# Designing a minibinder for a sigma-70 factor

The target is a DNA-directed RNA polymerase sigma-70 factor from Streptosporangiaceae.

Target sequence: MGQSERKQRFEEIYRAHYPALLGYVRRRTDSADDAADVLAEAFMTAWRRLEDVPPDEETRLWLYGVARRVLANHHRDTGRRGALALKLRAELASWSEAAVEQDPSAVRTAFGRLSPADRELLSLVGWEGLGASEIAKVVGRPPSVVRLRLHRARKRLAKELNSAELDLSVYGSRAVSLAKGES

Starting binder sequence: MSKREEYLEFLEEVLDRILKRAEKIGDPEFVKFISEIIKPVYEAFKEFLEENPDISLAKALKRIIEIPDEFGYLILAFEALKKEKKKKKK

A model of the two together, with the target as the first chain:
Amino acid sequence: MGQSERKQRFEEIYRAHYPALLGYVRRRTDSADDAADVLAEAFMTAWRRLEDVPPDEETRLWLYGVARRVLANHHRDTGRRGALALKLRAELASWSEAAVEQDPSAVRTAFGRLSPADRELLSLVGWEGLGASEIAKVVGRPPSVVRLRLHRARKRLAKELNSAELDLSVYGSRAVSLAKGES
Amino acid sequence: MSKREEYLEFLEEVLDRILKRAEKIGDPEFVKFISEIIKPVYEAFKEFLEENPDISLAKALKRIIEIPDEFGYLILAFEALKKEKKKKKK
């Protein structure tokens, strides 16, 4: 593959998957700077291993797997920032100025009480929209193990939710407010 | 394709994935509930883009990415509570 074709394919991957991968990373980092650094490293890994990036639907799962490994090692790698990381930090700078969220909802509170492992599995379902076989590819475990752990994570979430009064319509109203740019 | 059309396409893809996740739960009333939220979300974002023609990509994407946060909690809670309701029914 020539350098021009290689660059074009990478740009297609970046454009197609930048929003999903940014969402994945943002939900798992504490700052916009950390999100930018992890996101940049994930895409640089894709560039370095472009011949290994699978086609079609599996591209996103592969990228999630890379990002997940980058997140696990983020605080242990203090190397220099490349050009992409600096660019993404600048682009995401406005995200650190987001309005202060008020008291967390009952569902957010219940979710926060779960173990990190349970939260990650449920996050892959709830936000990344993955089923057990897709999650298995991302986390590198057999699908049967993932299905069992998901079942248990859901039961633990239900237990936490049963101790709270829930108004699910609140989440619809908040989604509309976010679309308008209101908190 | 204009920037406005591109941002709207991103949101449509996000909302379609949300609806498909809701459909997998297999509860028609929940699907209707989600569908009734999706439409005003799309229209609100469309109006926001019309009011903010110079919005940066980063600011537009922030909203597109944050919208799934609320639906993710909604879907996870409904799925968990559905199993508990089956246990309480006699």

All structures and outcomes here are computed predictions, and none has been measured in a lab.

## Along the binder's third helix

Binder A80, in helix 3, rests against target L157 and A158. What does the bulkier A80I do?

Predicted binding is about the same, so the starting design remains the current lead. I80 also reaches target L161, but binder L81 loses that contact, suggesting that packing is merely redistributed.

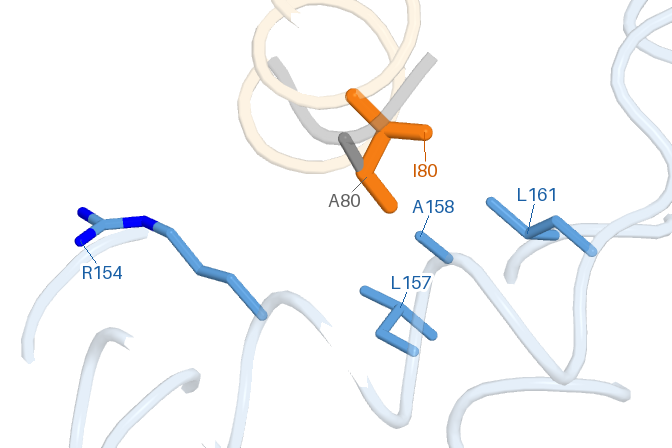
A80I, with the old side chain in gray, the new one in orange, and target R154, L157, A158 and L161 in blue. In every panel, a dashed line is a polar contact in that particular model; the discussion ignores those that don't recur across predictions.

Binder R21 touches target V125 and G129, E66 touches target L178, and E70 forms salt bridges with target R108 and R174. How do R21L, E66Y and E70T fare together?

They give a comparable predicted binder and are not kept. L21 retains target G129, Y66 turns to target R26, and T70 lies against target Y171 and R174 without the salt bridges. Those bridges may be dispensable, unless the other substitutions compensate.

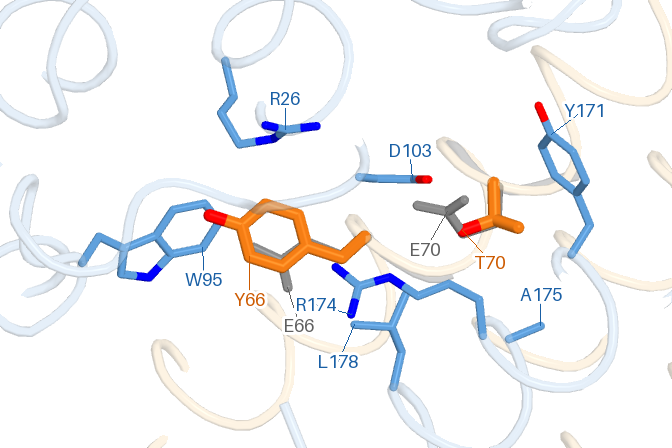
E70T and E66Y among target residues including R26, Y171, R174 and L178.

Binder F33 meets target L168, V41 meets target A175 and V176, and L76 nestles among target F111, L122 and V125 to W127. What follows from F33L, V41Y and L76A?

This variant is a far poorer predicted binder and is dropped. L33 keeps its partner and Y41 meets target A175 and A179, but A76 only grazes target F111 and L157. An emptied hydrophobic pocket is a plausible cause, although L76A is not tested alone.

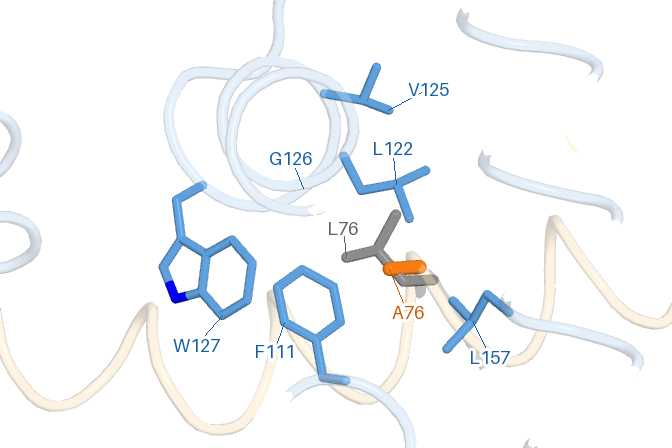
L76A beside target F111, L122, V125, G126, W127 and L157.

Binder K59 leans on target S94. Does removing its charge with K59Q matter?

Predicted binding hardly moves, and K59 stays. Q59 only brushes S94, so that contact probably contributes little.

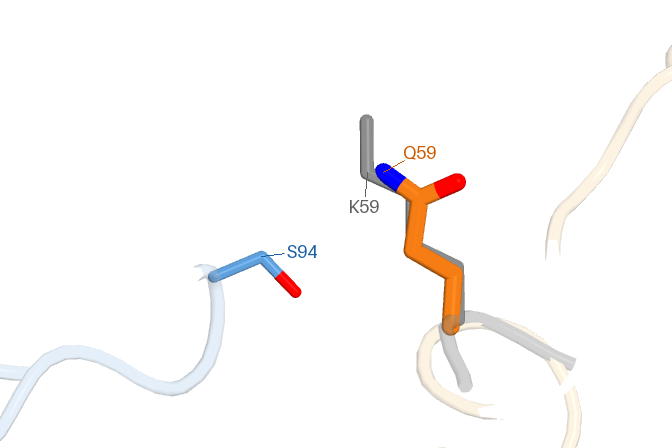
K59Q next to target S94.

Binder A58 has a backbone hydrogen bond to target W95. What comes of enlarging it with A58I?

The result is an equivalent predicted binder, which is not carried forward. I58 touches target Y18, E91, L92 and W95, while binder I65 loses W95, so gain and loss may cancel.

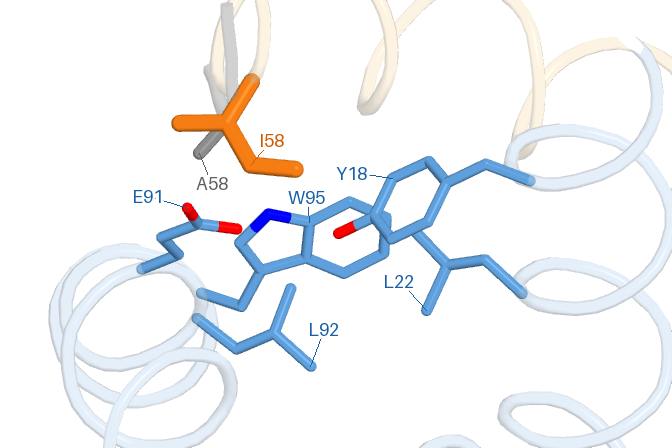
A58I with target Y18, L22, E91, L92 and W95.

Binder L74 sits against target L168 and Y171. How does L74M, another hydrophobic side chain, compare?

It makes a better predicted binder and becomes the current lead. M74 keeps both partners and adds target G172, while binder A44 picks up target A179. The longer, unbranched methionine probably adapts better to the shallow surface around the glycine.

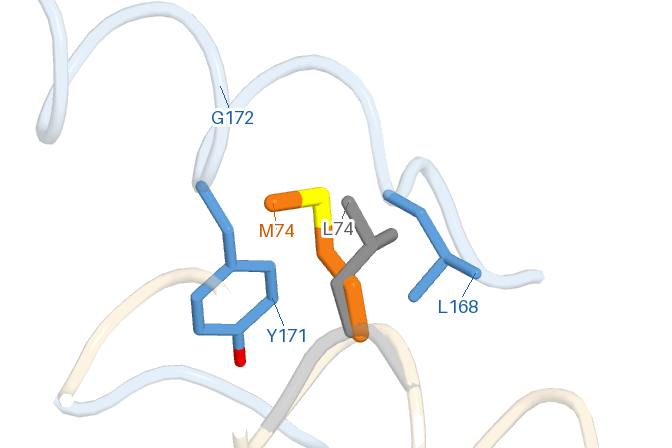
L74M beside target L168, Y171 and G172.

## Around target W127

Binder R17 lies near the like-charged target R60, E70 pairs with target R108, and Y73 contacts target V107, R108, F111, W127 and Y171. What is the effect of R17Y, E70Q and Y73H?

A poorer predicted binder results, leaving the current lead in place. Y17 hydrogen-bonds to the backbone of target G129, but Q70 lacks the salt bridge and H73 no longer reaches target F111. The smaller, more polar ring may suit this hydrophobic patch less well, though the substitutions cannot be separated.

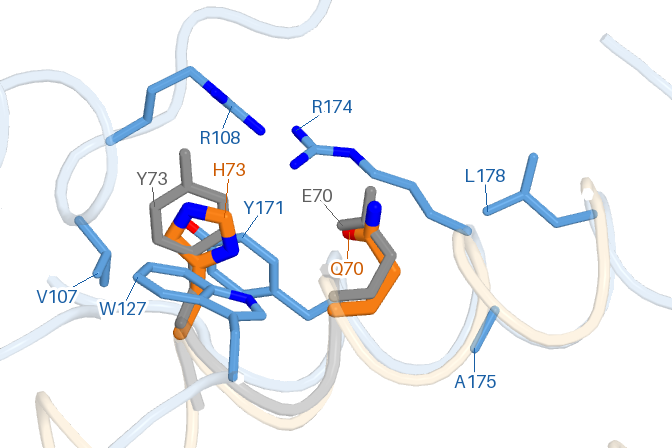
E70Q and Y73H among target residues including V107, R108, W127 and Y171.

Binder L57 has no lasting target contact, F71 touches target A175, and G72 skims target G126 and W127. Where do L57R, F71L and G72N take the design?

The variant is a better predicted binder, and all three are carried forward. R57 still has no steady partner and L71 keeps A175. N72 now fits against G126 and W127 and hydrogen-bonds to the G126 backbone. Filling that gap with an amide could explain the gain, but the credit belongs to the set.

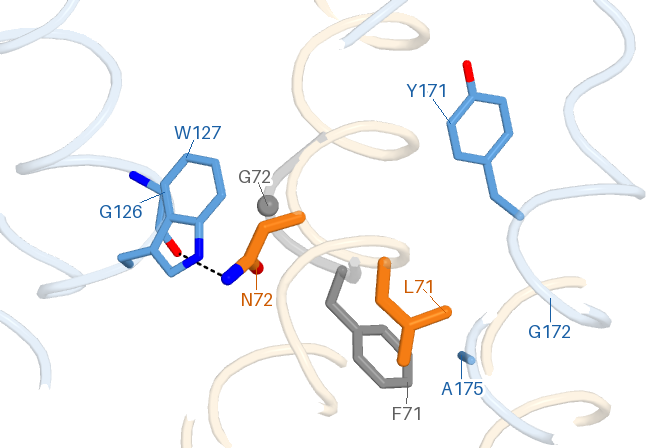
G72N and F71L with target G126, W127, Y171, G172 and A175.

Binder D69 now forms a salt bridge with target R26 and a hydrogen bond with target W127. What happens with D69V?

Valine yields a poorer predicted binder, so D69 stays. V69 touches W127 but can make neither polar interaction, and binder I65 loses its hold on R26 too. This site appears to favor a carboxylate over hydrophobic bulk.

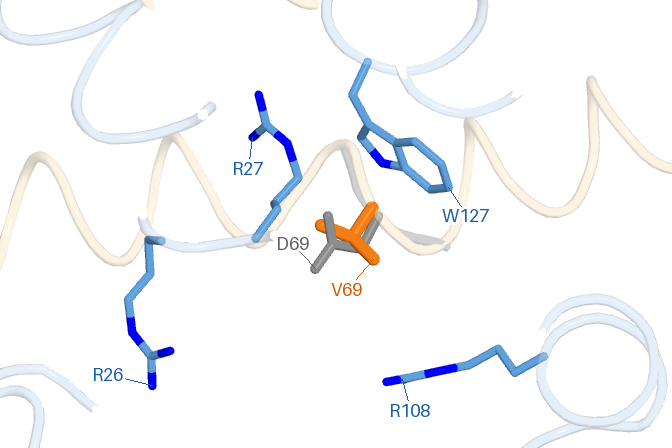
D69V near target R26, R27, R108 and W127.

## Near target A158 and L178

Binder K59 touches target S94, I67 lies on target L178 and A179, and A80 faces target L157 and A158. How does a variant with K59R, I67R and A80L perform?

It is a much poorer predicted binder and is discarded. All three positions keep their partners, while R67 adds a hydrogen bond to the L178 backbone and L80 adds target R154. Elsewhere, binder F48 loses target K180 and binder I65 loses target R26. The larger side chains may shift the fit, but their own contacts do not explain the drop.

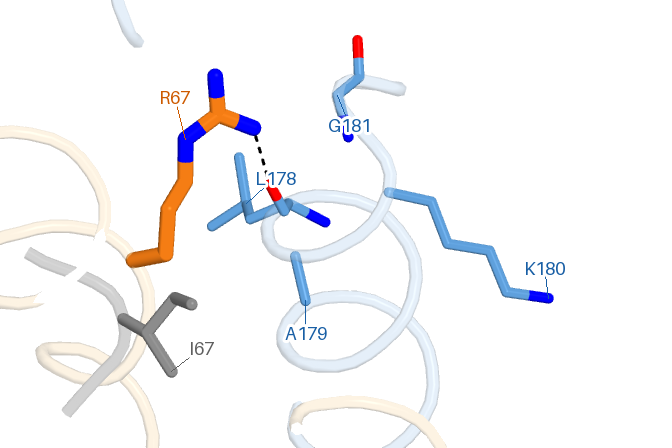
I67R alongside target L178, A179, K180 and G181.

Binder E84 is only just in reach of target A158 and N162. What does shortening it with E84D change?

Predicted binding is essentially unchanged, and E84 is retained. D84 settles against A158, apparently too peripheral a contact to matter.

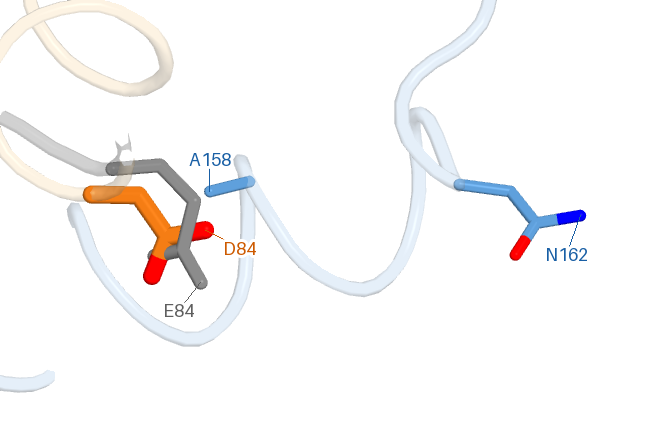
E84D with target A158 and N162.

## The target's P19 helix and the Y171 to K180 stretch

Binder I65 contacts target L22, G23 and R26, A77 touches target V107, and K82 has no steady partner. What do I65N, A77G and K82Q bring?

Together they produce a better predicted binder, the new current lead. N65 gives up L22 but hydrogen-bonds to the backbone of target P19. G77 makes only faint contacts, and Q82 has no lasting ones. Binder E70 also trades its salt bridges for a hydrogen bond to target S105. The new bond from N65 may help position helix 3, though no variant isolates it.

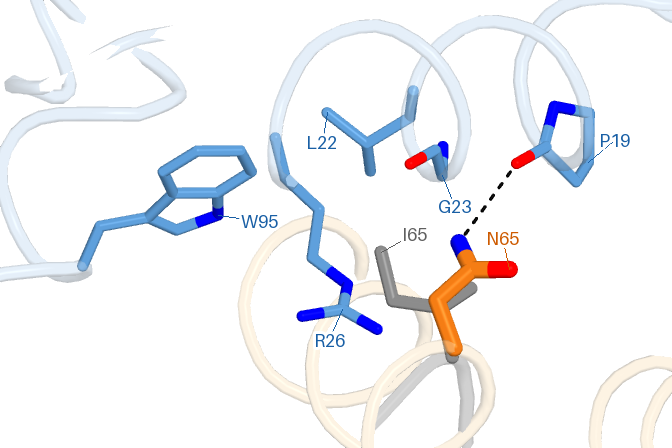
I65N among target P19, L22, G23, R26 and W95.

Besides bonding to target S105, binder E70 rests on target Y171 and R174. How does the nonpolar substitution E70L turn out?

This is a poorer predicted binder, and it is set aside. L70 adds target D103 and A175 but loses the hydrogen bond. Since threonine is tolerated in an earlier combination, polarity may matter more here than charge.

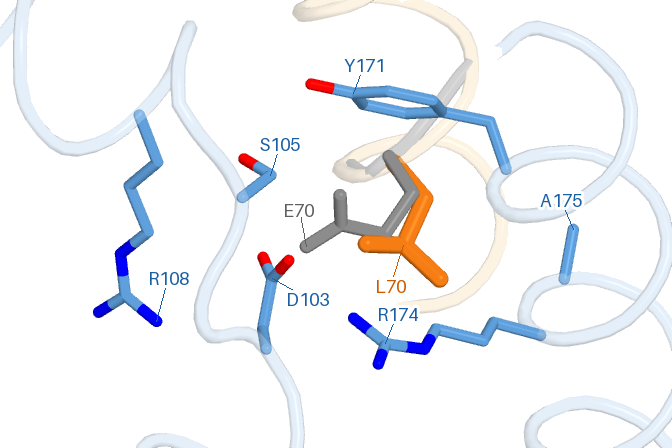
E70L with target D103, S105, R108, Y171, R174 and A175.

Binder A44 sits on target A179 and K180, R57 grazes target P19, and L61 covers target Y18 and P19. What results from A44G, R57G and L61R?

The current lead stands, as the variant is a poorer predicted binder. G44 scarcely reaches its partners, G57 and R61 hold no steady contact, and binder N65 loses its bond to P19. Lost hydrophobic packing and the helix-loosening tendency of glycine could both contribute.

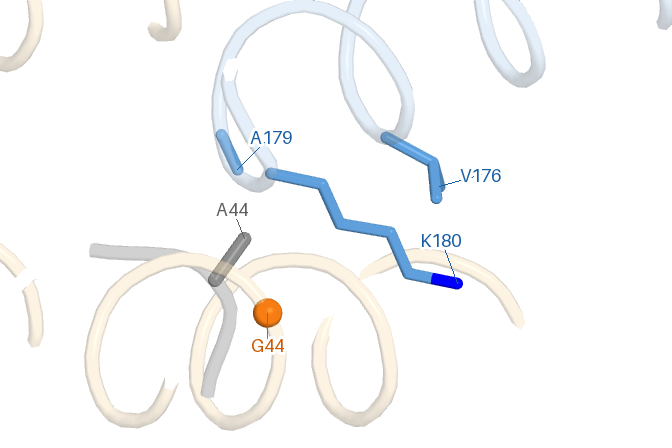
A44G beside target V176, A179 and K180.

Binder F10, in helix 1, also touches target P19. Does the added hydroxyl of F10Y make a difference?

The two are similar predicted binders, so F10 remains. Y10 makes the same contact, presumably through the ring both residues share.

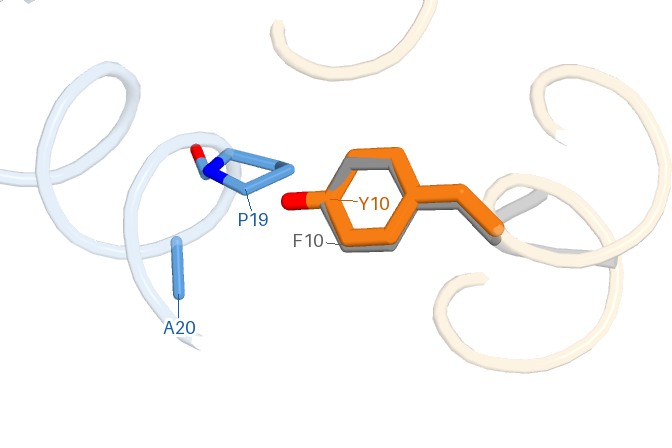
F10Y next to target P19 and A20.

Binder R21 touches target V125 and hydrogen-bonds to the backbone of target G126, loop residue S56 brushes target S94, and L61 lies on target Y18 and P19. What do R21A, S56Y and L61Q do?

They make a far poorer predicted binder and are not adopted. None of the new residues keeps a steady target contact, and binder N65 again loses target P19 and G23. Both variants with a polar residue at binder position 61 show this loss, suggesting that leucine seats this end of the helix, although losing R21 may also count.

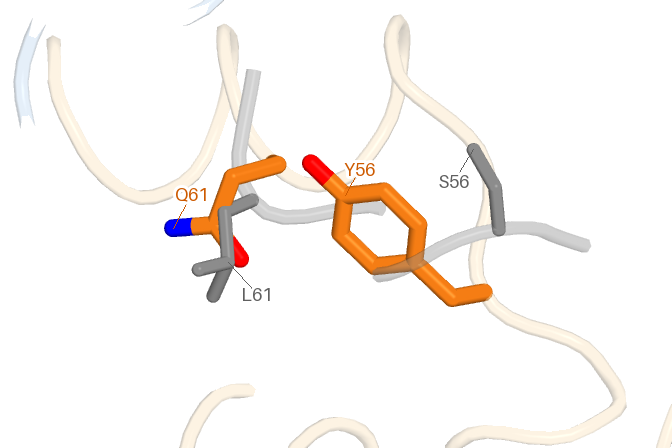
L61Q and S56Y, with the previous binder laid onto the new pose.

## What this target wants from a binder

The best design carries L57R, I65N, F71L, G72N, L74M, A77G and K82Q. It is a far better predicted binder than the start, and its interface is modelled with confidence.

Final binder sequence: MSKREEYLEFLEEVLDRILKRAEKIGDPEFVKFISEIIKPVYEAFKEFLEENPDISRAKALKRINEIPDELNYMILGFEALQKEKKKKKK

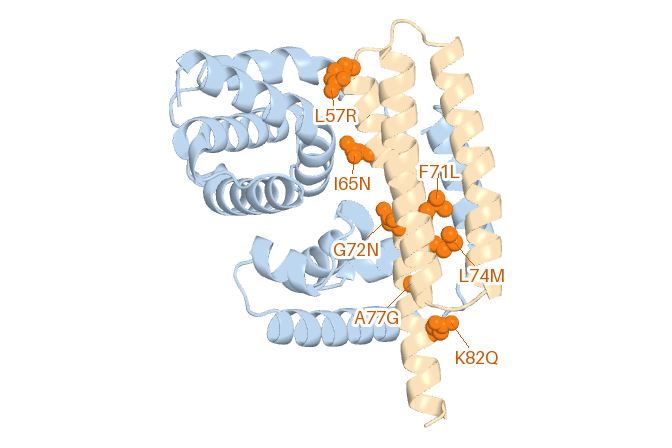
The final complex, with the target in pale blue, the binder in pale orange and the substituted side chains as orange spheres.

The predictions favor an interface carried mainly by the binder's third helix. Its hydrophobic and aromatic anchors are L61 on target Y18 and P19, Y73 and L76 against target F111 and W127, and a flexible M74 on target L168 and Y171. Of these, only position 74 is tested alone.

Between the anchors, the predictions favor polar side chains. Single substitutions support binder D69 facing target R26 and W127, and binder E70 near target S105. Binder N65 and N72 bond to the target backbone at P19 and G126, though each arrives as part of a group.

The changes to avoid are hydrophobic replacements at binder positions 69 and 70 and, judging only from combinations, smaller residues at 73 or 76, polar ones at 61, and K59R, I67R and A80L together. Extra bulk alone at binder position 58 or 80 adds local contacts without improving predicted binding.